The binder covers a short, largely helical stretch near the C-terminus of a helix-hairpin-helix domain-containing protein from Streptosporangiaceae. This surface is acidic, with glutamates and aspartates set among serines, threonines and a few nonpolar side chains. All structures and binding effects described here are inferred by computation, and none has been observed experimentally.

Target sequence: MVAWLAIANSYEHPVPGVPAAIMVVGLFGSWIGGTIHSLLIRATVFEARVVEQTPNEQALERARYRRQLRKEARELVIRDPALAKELRVGRPDLPRQYDDGGLIDFNHAPARVIGTVPGMTPDLVDRVLSARRESGLFTSAEELSITLDLPVDLNDELGEYSVYLP

The starting design is an 89-residue helical minibinder: PSPEENARLQKELDALFKENTAMIRDMLQRAKALGGPIANAIIQSVFAIYATVAKIKKADIPNETKIYLVEQLEKILKELDKILKAHEN

This is the structural model for those sequences.
């Protein structure tokens, strides 16, 4: 309960004791803003929206949503790493309900999961695992890249998809 | 710039990137060994500089501009190195 309240308070609720309904509304603030905007134009686009969303538009909308999920999960890792670990952030190999938007915990995930990051060759995966075992856990993508002298081309993918739980 | 001039600038730039990377790696190892709040601040600063240099490498800007920016970042690294040295023994 304390961890759940800390997460709720850290995202959209500045004071303790605010009712759960307000916390839920605050957590979906950007999503609710999009819904209110849609309601304001609903009279003009209602029927077109039902019929006309293309596969590309659906894919773009889903990608934006998953990017937001990654941002929220990264904030959780910073604010409450123990809860992030309990929710299995960065561990798509394990059963879990929390959707982190596709993050991978380079400190704990197995080789096959780390290898799904584009540009992570089997040699680079082996180097990550060896360093993790011998030198301890990493704190950031920068630390990983600097320590292992990773190709600079990986920086964007690591910045987007990697996390580093203690 | 001419092909010869651009090649010379690229060679100069490659040397700056190599020097910058070597200095960052050295300072990271030394700061991790030192530990404490000043070392942690230096570590975060070198991470930020590394990320900025990586973006400069990939940017679509003239090599002359890249050289200038990396030289400014190297000056910052040298100041951080002075701070790190002052706290080592």
């Amino acid at each position: 309960m304390v961890a759940w309240l800390a997460i709720a308070n850290s995202y959209e609720h500045p004071v303790p004791g605010v009712p759960a309904a307000i916390m839920v509304v605050g957590l979906f603030g950007s999503w609710i803003g999009g819904t209110i905007h849609s309601l304001l134009i609903r009279a003009t686009v209602f029927e077109a929206r039902v019929v006309e969303q293309t596969p590309n538009e659906q894919a773009l909308e889903r990608a934006r949503y998953r990017r937001q999920l990654r941002k929220e999960a990264r904030e959780l890792v910073i604010r409450d790493p123990a809860l992030a670990k309990e929710l299995r952030v960065g561990r798509p190999d394990l059963p879990r309900q929390y959707d982190d938007g596709g993050l991978i915990d380079f400190n704990h995930a197995p080789a096959r999961v780390i290898g799904t990051v584009p540009g992570m060759t089997p040699d680079l995966v082996d180097r990550v695992l060896s360093a993790r075992r011998e030198s301890g856990l990493f704190t950031s993508a920068e630390e990983l890249s600097i320590t292992l002298d990773l190709p600079v081309d990986l920086n964007d993918e690591l910045g987007e998809y990697s996390v580093y739980l203690p | 710039p001419s092909p010869e001039e651009n090649a010379r600038l690229q060679k100069e730039l490659d040397a700056l990137f190599k020097e910058n990377t070597a200095m960052i790696r050295d300072m990271l190892q030394r700061a991790k060994a030192l530990g404490g709040p000043i070392a942690n601040a230096i570590i975060q600063s070198v991470f930020a500089i590394y990320a900025t240099v990586a973006k400069i490498k990939k940017a679509d800007i003239p090599n002359e501009t890249k050289i200038y920016l990396v030289e400014q970042l190297e000056k910052i690294l040298k100041e951080l190195d002075k701070i790190l040295k002052a706290h080592e023994n």

From the binder's first helix, Ile24, Arg25 and Leu28 gather around target Ile146, while Arg25 and Lys32 pair with target Asp149 and Glu143, respectively. The second helix lays Phe47 and Tyr50 against target Glu142 and Ile146, and extends Lys58 to target Asp156. Each variant is compared with the incumbent, the best design so far.

The first variant combines R25Q, F47Y and K58Y. Binder Arg25 hydrogen-bonds to the backbone of target Ile146 and forms a salt bridge with Asp149, binder Phe47 rests on target Ser140, Glu142, Glu143 and Ile146, and binder Lys58 pairs with target Asp156. Predicted affinity is much lower, and the binder cannot be placed reliably. Removing positive charges opposite an acidic surface is a plausible cause, though their effect cannot be separated from that of the hydroxyl added at position 47.

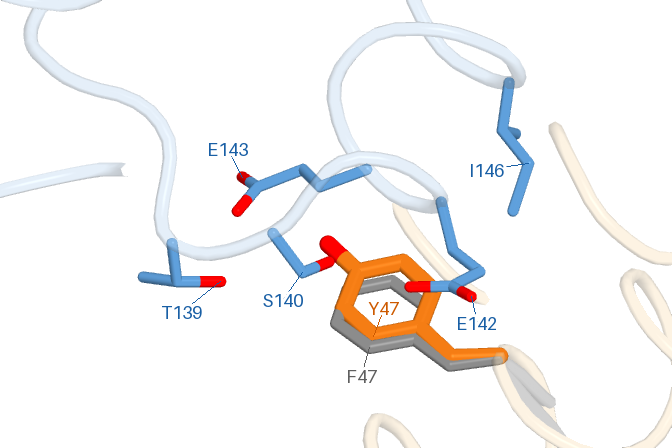
F47Y is overlaid on the incumbent's pose, with the old side chain gray, the new one orange and target residues, including Glu142, Glu143 and Ile146, blue. Throughout, dashed lines are the polar contacts of just the one model drawn; the description keeps to bonds found in a majority of the models.

F47N alone replaces the ring lying across target Ser140, Glu142, Glu143 and Ile146 with a small amide. Predicted affinity decreases sharply. No dependable complex emerges, suggesting that asparagine cannot supply the broad packing surface of phenylalanine.

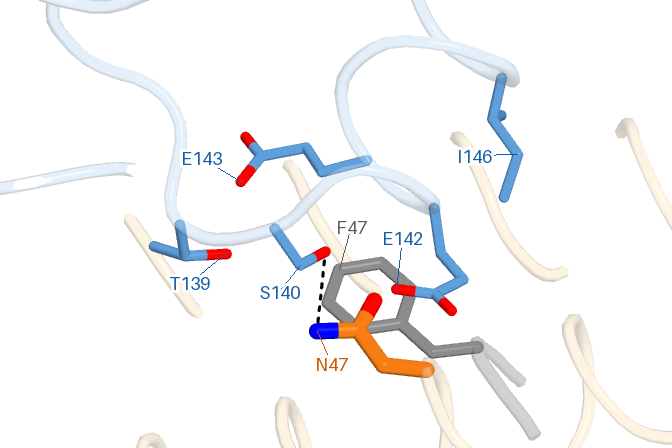
F47N is shown with target Thr139, Ser140, Glu142, Glu143 and Ile146.

K32Q puts a neutral amide in place of the lysine that forms a salt bridge with target Glu143. The substitution is predicted to weaken binding greatly, leaving the binder's position uncertain. Since glutamine remains polar and fairly long, the missing charge is the likeliest explanation.

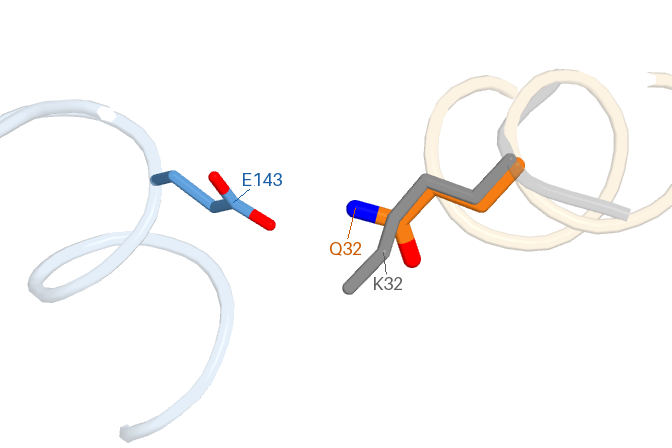
K32Q is superimposed on the incumbent's pose beside target Glu143.

R25Q, L28I and K32H change the first helix together. In the incumbent, Arg25 engages target Ile146 and Asp149, Leu28 leans on target Ile146, and Lys32 pairs with target Glu143. Predicted affinity is far lower, with no trustworthy geometry to inspect. Glutamine and a mostly neutral histidine probably give up the salt bridges, and the beta branch of isoleucine may fit differently, but the individual effects are unresolved.

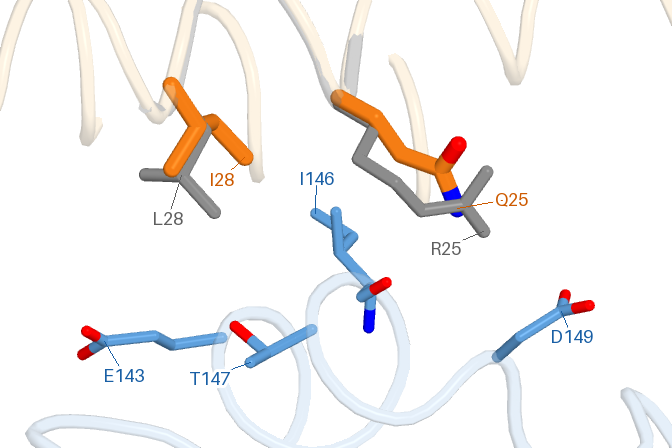
R25Q and L28I are laid onto the incumbent's pose near target Glu143, Ile146, Thr147 and Asp149.

The next variant carries L28K, F47G and A51L. Binder Leu28 and Phe47 both contact target Ile146, with the ring also spanning the neighboring glutamates, while binder Ala51 only grazes target Glu142. The combination is predicted to weaken binding severely, and it yields no convincing pose. Glycine removes the ring and tends to destabilize helices, lysine brings charge to a nonpolar contact, and leucine may crowd position 51. Any of these could contribute.

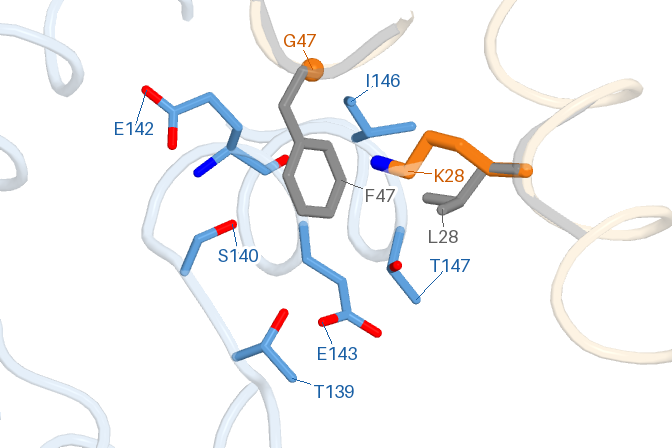
F47G and L28K appear on the incumbent's pose with target residues including Glu142, Glu143, Ile146 and Thr147.

I24M, R25L and Y50L all alter residues that touch target Ile146. Binder Arg25 also pairs with target Asp149, and binder Tyr50 lies along target Glu142 and Ser145. Predicted affinity decreases steeply, and the new contacts cannot be assigned with confidence. Losing the arginine's polar interactions or the tyrosine's broad face could account for this, although no substitution is isolated.

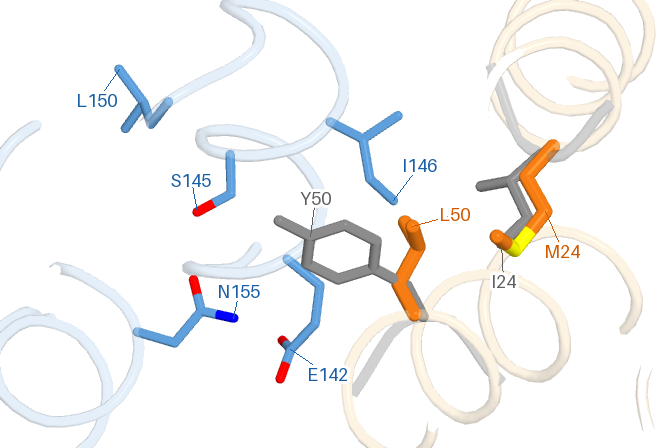
Y50L and I24M are overlaid on the incumbent's pose with target Glu142, Ser145, Ile146, Leu150 and Asn155.

K58H changes only the lysine that reaches target Asp156 at one edge of the site. Predicted affinity is much lower, and the binder has no well-defined placement. Histidine is shorter and usually uncharged at neutral pH, so it probably cannot maintain the salt bridge. The starting design remains the incumbent.

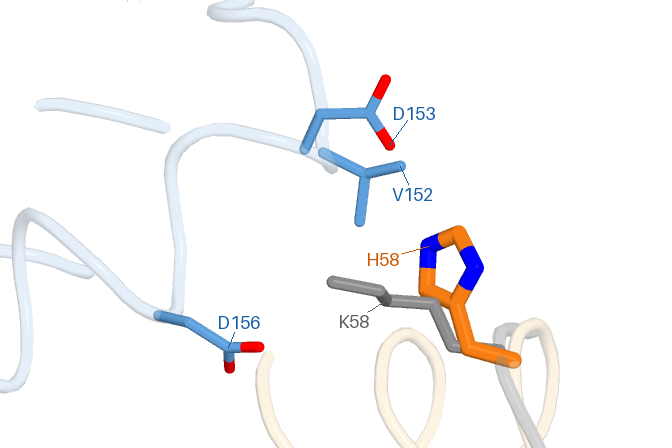
K58H is set on the incumbent's pose beside target Val152, Asp153 and Asp156.

I24M now appears on its own, replacing an isoleucine that rests against target Ile146. Predicted affinity increases greatly, and this variant becomes the incumbent. Met24 keeps the same partner, while binder Arg25 gains contact with target Thr147 and binder Phe47 loses its contact with target Ile146. A flexible, unbranched side chain may settle more comfortably against the target's isoleucine. The result also suggests that R25L, Y50L or both drove the earlier loss when they accompanied I24M.

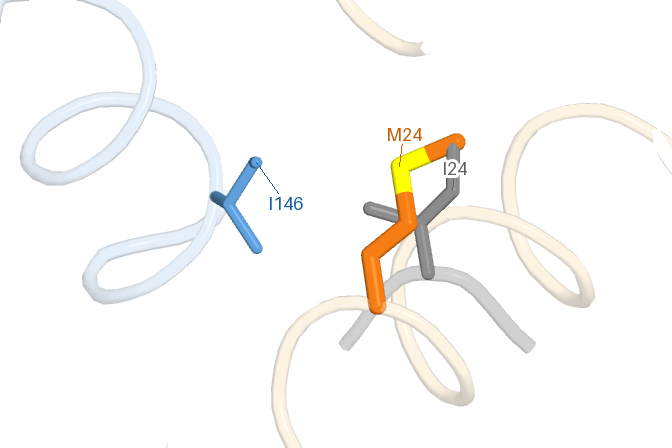
I24M is shown next to target Ile146.

With Met24 carried forward, a variant adds K32Q, G36T and F47P. Binder Lys32 pairs with target Glu143, Phe47 covers target Ser140, Glu142 and Glu143, and Gly36 sits in a binder loop with no lasting target contact. Predicted affinity is far lower. The binder adopts a different pose, where Pro47 meets target Glu72, Leu76 and Tyr98, Gln32 brushes target Glu86, Leu87 and Gln97, and Thr36 has no steady partner. Losing the charge and the ring, while placing proline inside a helix, probably undermines the original interface.

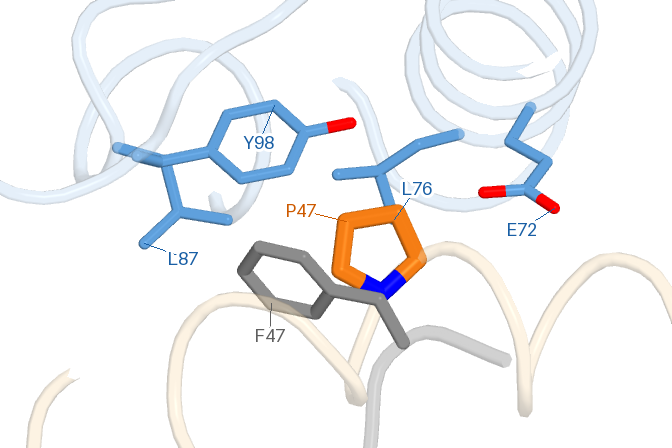
F47P is shown with target Glu72, Leu76, Leu87 and Tyr98, with the incumbent laid onto the variant's pose.

R25L replaces an arginine that, in this incumbent, lies against target Ile146 and Thr147 and hydrogen-bonds to the backbone of both. Predicted affinity decreases. Leu25 retains only the packing against Thr147. Elsewhere, binder Ala54 gains contact with target Val152, and binder Leu28 parts from target Glu143. Leucine seems to reproduce some of the arginine's nonpolar contact while lacking its reach, charge and hydrogen-bond donors.

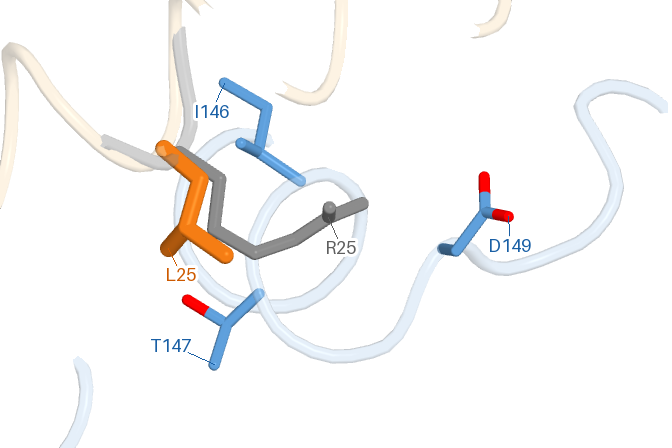
R25L is shown beside target Ile146, Thr147 and Asp149.

K32S shortens the salt-bridge partner of target Glu143 to a small hydroxyl side chain. This is predicted to weaken binding. The pose changes, and Ser32 hydrogen-bonds to target Thr139. That bond apparently does not make up for the charge pair, in keeping with the result for glutamine at this position.

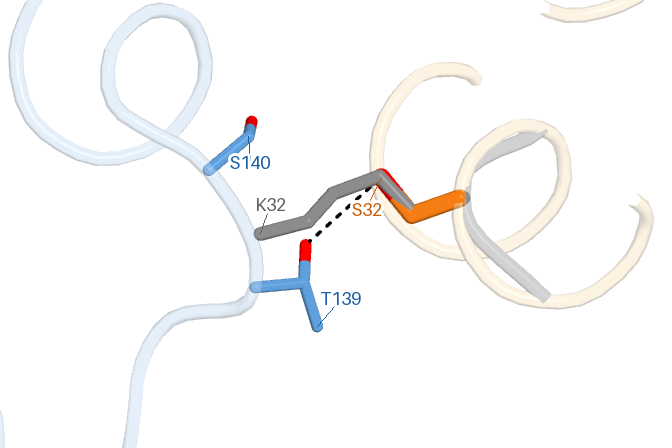
K32S appears with target Thr139 and Ser140, with the incumbent superimposed on the variant's pose.

V53M alters a second-helix residue that has no persistent contact with the target. Predicted affinity is higher, so Met53 joins Met24 in the incumbent. The methionine makes no steady target contact either, and binder Leu28 loses its contact with target Glu143. The contacts do not explain the gain, though an effect on the binder's own packing is possible.

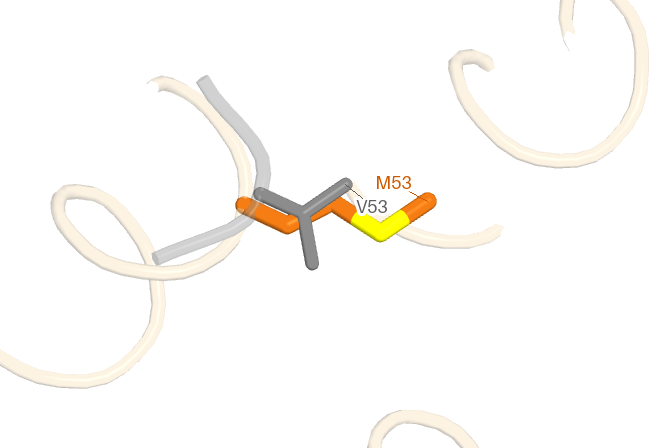
V53M is shown with no target residue close enough to draw.

R25S, Y50H and A54Q are introduced together. Here binder Arg25 hydrogen-bonds to the backbone of target Ile146 and Thr147 and pairs with Asp149. Binder Tyr50 spans target Glu142, Ser145, Ile146 and Asn155, hydrogen-bonding to the last, and binder Ala54 lightly touches target Val152 and Asn155. Predicted affinity decreases greatly. Ser25 only skims target Ile146 and Thr147, His50 keeps just Ile146, and Gln54 rests on target Val152.

The changes spread through the interface. Binder Thr21 gains packing against target Asp149, as do binder Leu28 and Lys32 against target Glu143. However, Met24 loses target Ile146, Phe47 loses target Ser140, and Lys58 loses its salt bridge to target Asp156. Shrinking two large side chains while enlarging a small one may disturb how both helices sit.

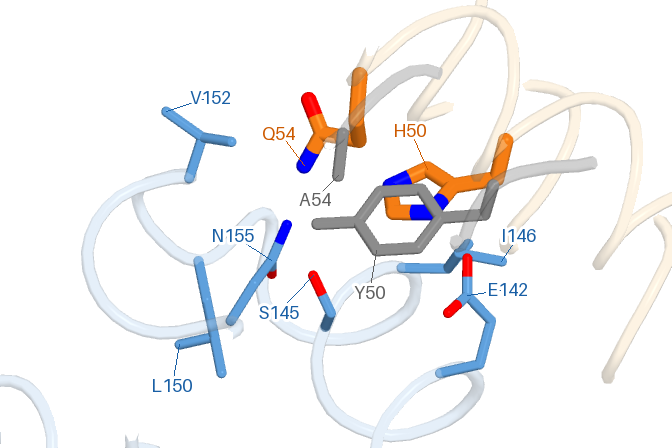
Y50H and A54Q are shown among target Glu142, Ser145, Ile146, Leu150, Val152 and Asn155.

M24L, V46F and Y50S change the surroundings of target Ile146, which Met24 presses against, Val46 just reaches, and Tyr50 covers along with target Glu142, Ser145 and Asn155. Together they are predicted to weaken binding greatly, and no reliable arrangement is found. Loss of the tyrosine ring is a reasonable suspect, but the altered shape at position 24 or the bulk at position 46 could also matter.

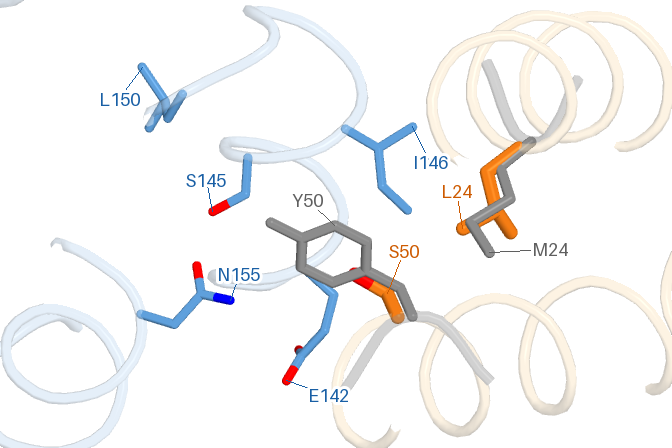
Y50S and M24L are placed on the incumbent's pose near target Glu142, Ser145, Ile146, Leu150 and Asn155.

Another variant combines F17V, V46L and K57Y. Binder Phe17, in the first helix, and Lys57, in the second, make only glancing contact with target Val152, as binder Val46 does with target Ile146. Predicted affinity increases, and all three substitutions are kept. Val17 now packs against target Val152 and Tyr57 against target Val152 and Asp153, while Leu46 still only grazes target Ile146.

Binder Phe47, Tyr50 and Ala51 also gain packing against target Ile146, Val152 and Glu142, respectively. Meanwhile, Arg25 gives up its hydrogen bonds to the target backbone, and Tyr50 its bond to target Asn155. Closer packing around Val152 may outweigh those losses, though no single substitution can be credited.

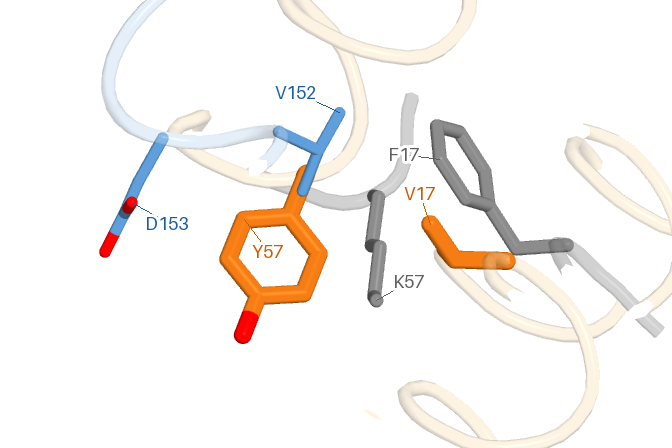
K57Y and F17V are shown with target Val152 and Asp153.

The best design overall carries F17V, I24M, V46L, V53M and K57Y, and its predicted affinity is much higher than that of the start. Its complex is modelled with confidence and includes a salt bridge from binder Lys18 to target Asp149.

Final sequence: PSPEENARLQKELDALVKENTAMMRDMLQRAKALGGPIANAIIQSLFAIYATMAKIYKADIPNETKIYLVEQLEKILKELDKILKAHEN

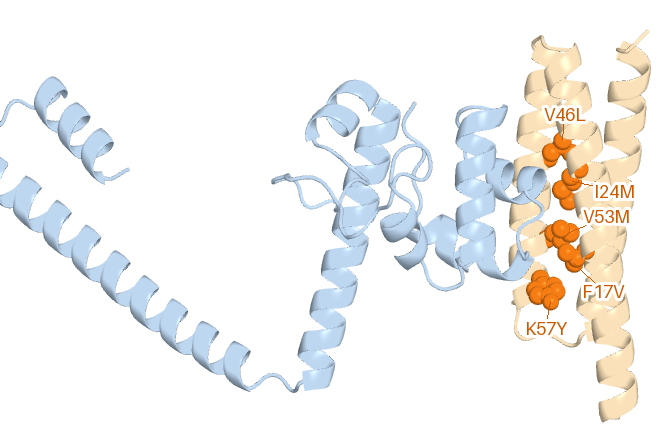
The whole final complex shows the target in pale blue and the binder in pale orange, with side chains that differ from the start as orange spheres.

The predictions favor a binder that surrounds target Ile146 with nonpolar surface and meets the flanking carboxylates with long, positively charged side chains. On the binder, methionine is preferred to isoleucine at position 24, alongside Leu28 and the aromatic rings of Phe47 and Tyr50. Lys32 and Lys58 supply the charges for target Glu143 and Asp156. Arginine is preferred to leucine at position 25, although the best design does without its hydrogen bonds to the target backbone. Single substitutions support the choices at positions 24, 25, 32, 47 and 58, whereas the case for Leu28 and Tyr50 rests on contacts and combined changes.

The predictions also favor Met53, for reasons that remain unclear, and Val17, Leu46 and Tyr57 as a group, with the valine and tyrosine covering target Val152. They argue against neutralizing the lysines at positions 32 and 58, shortening Arg25, or trading the central aromatic rings for small or helix-breaking residues.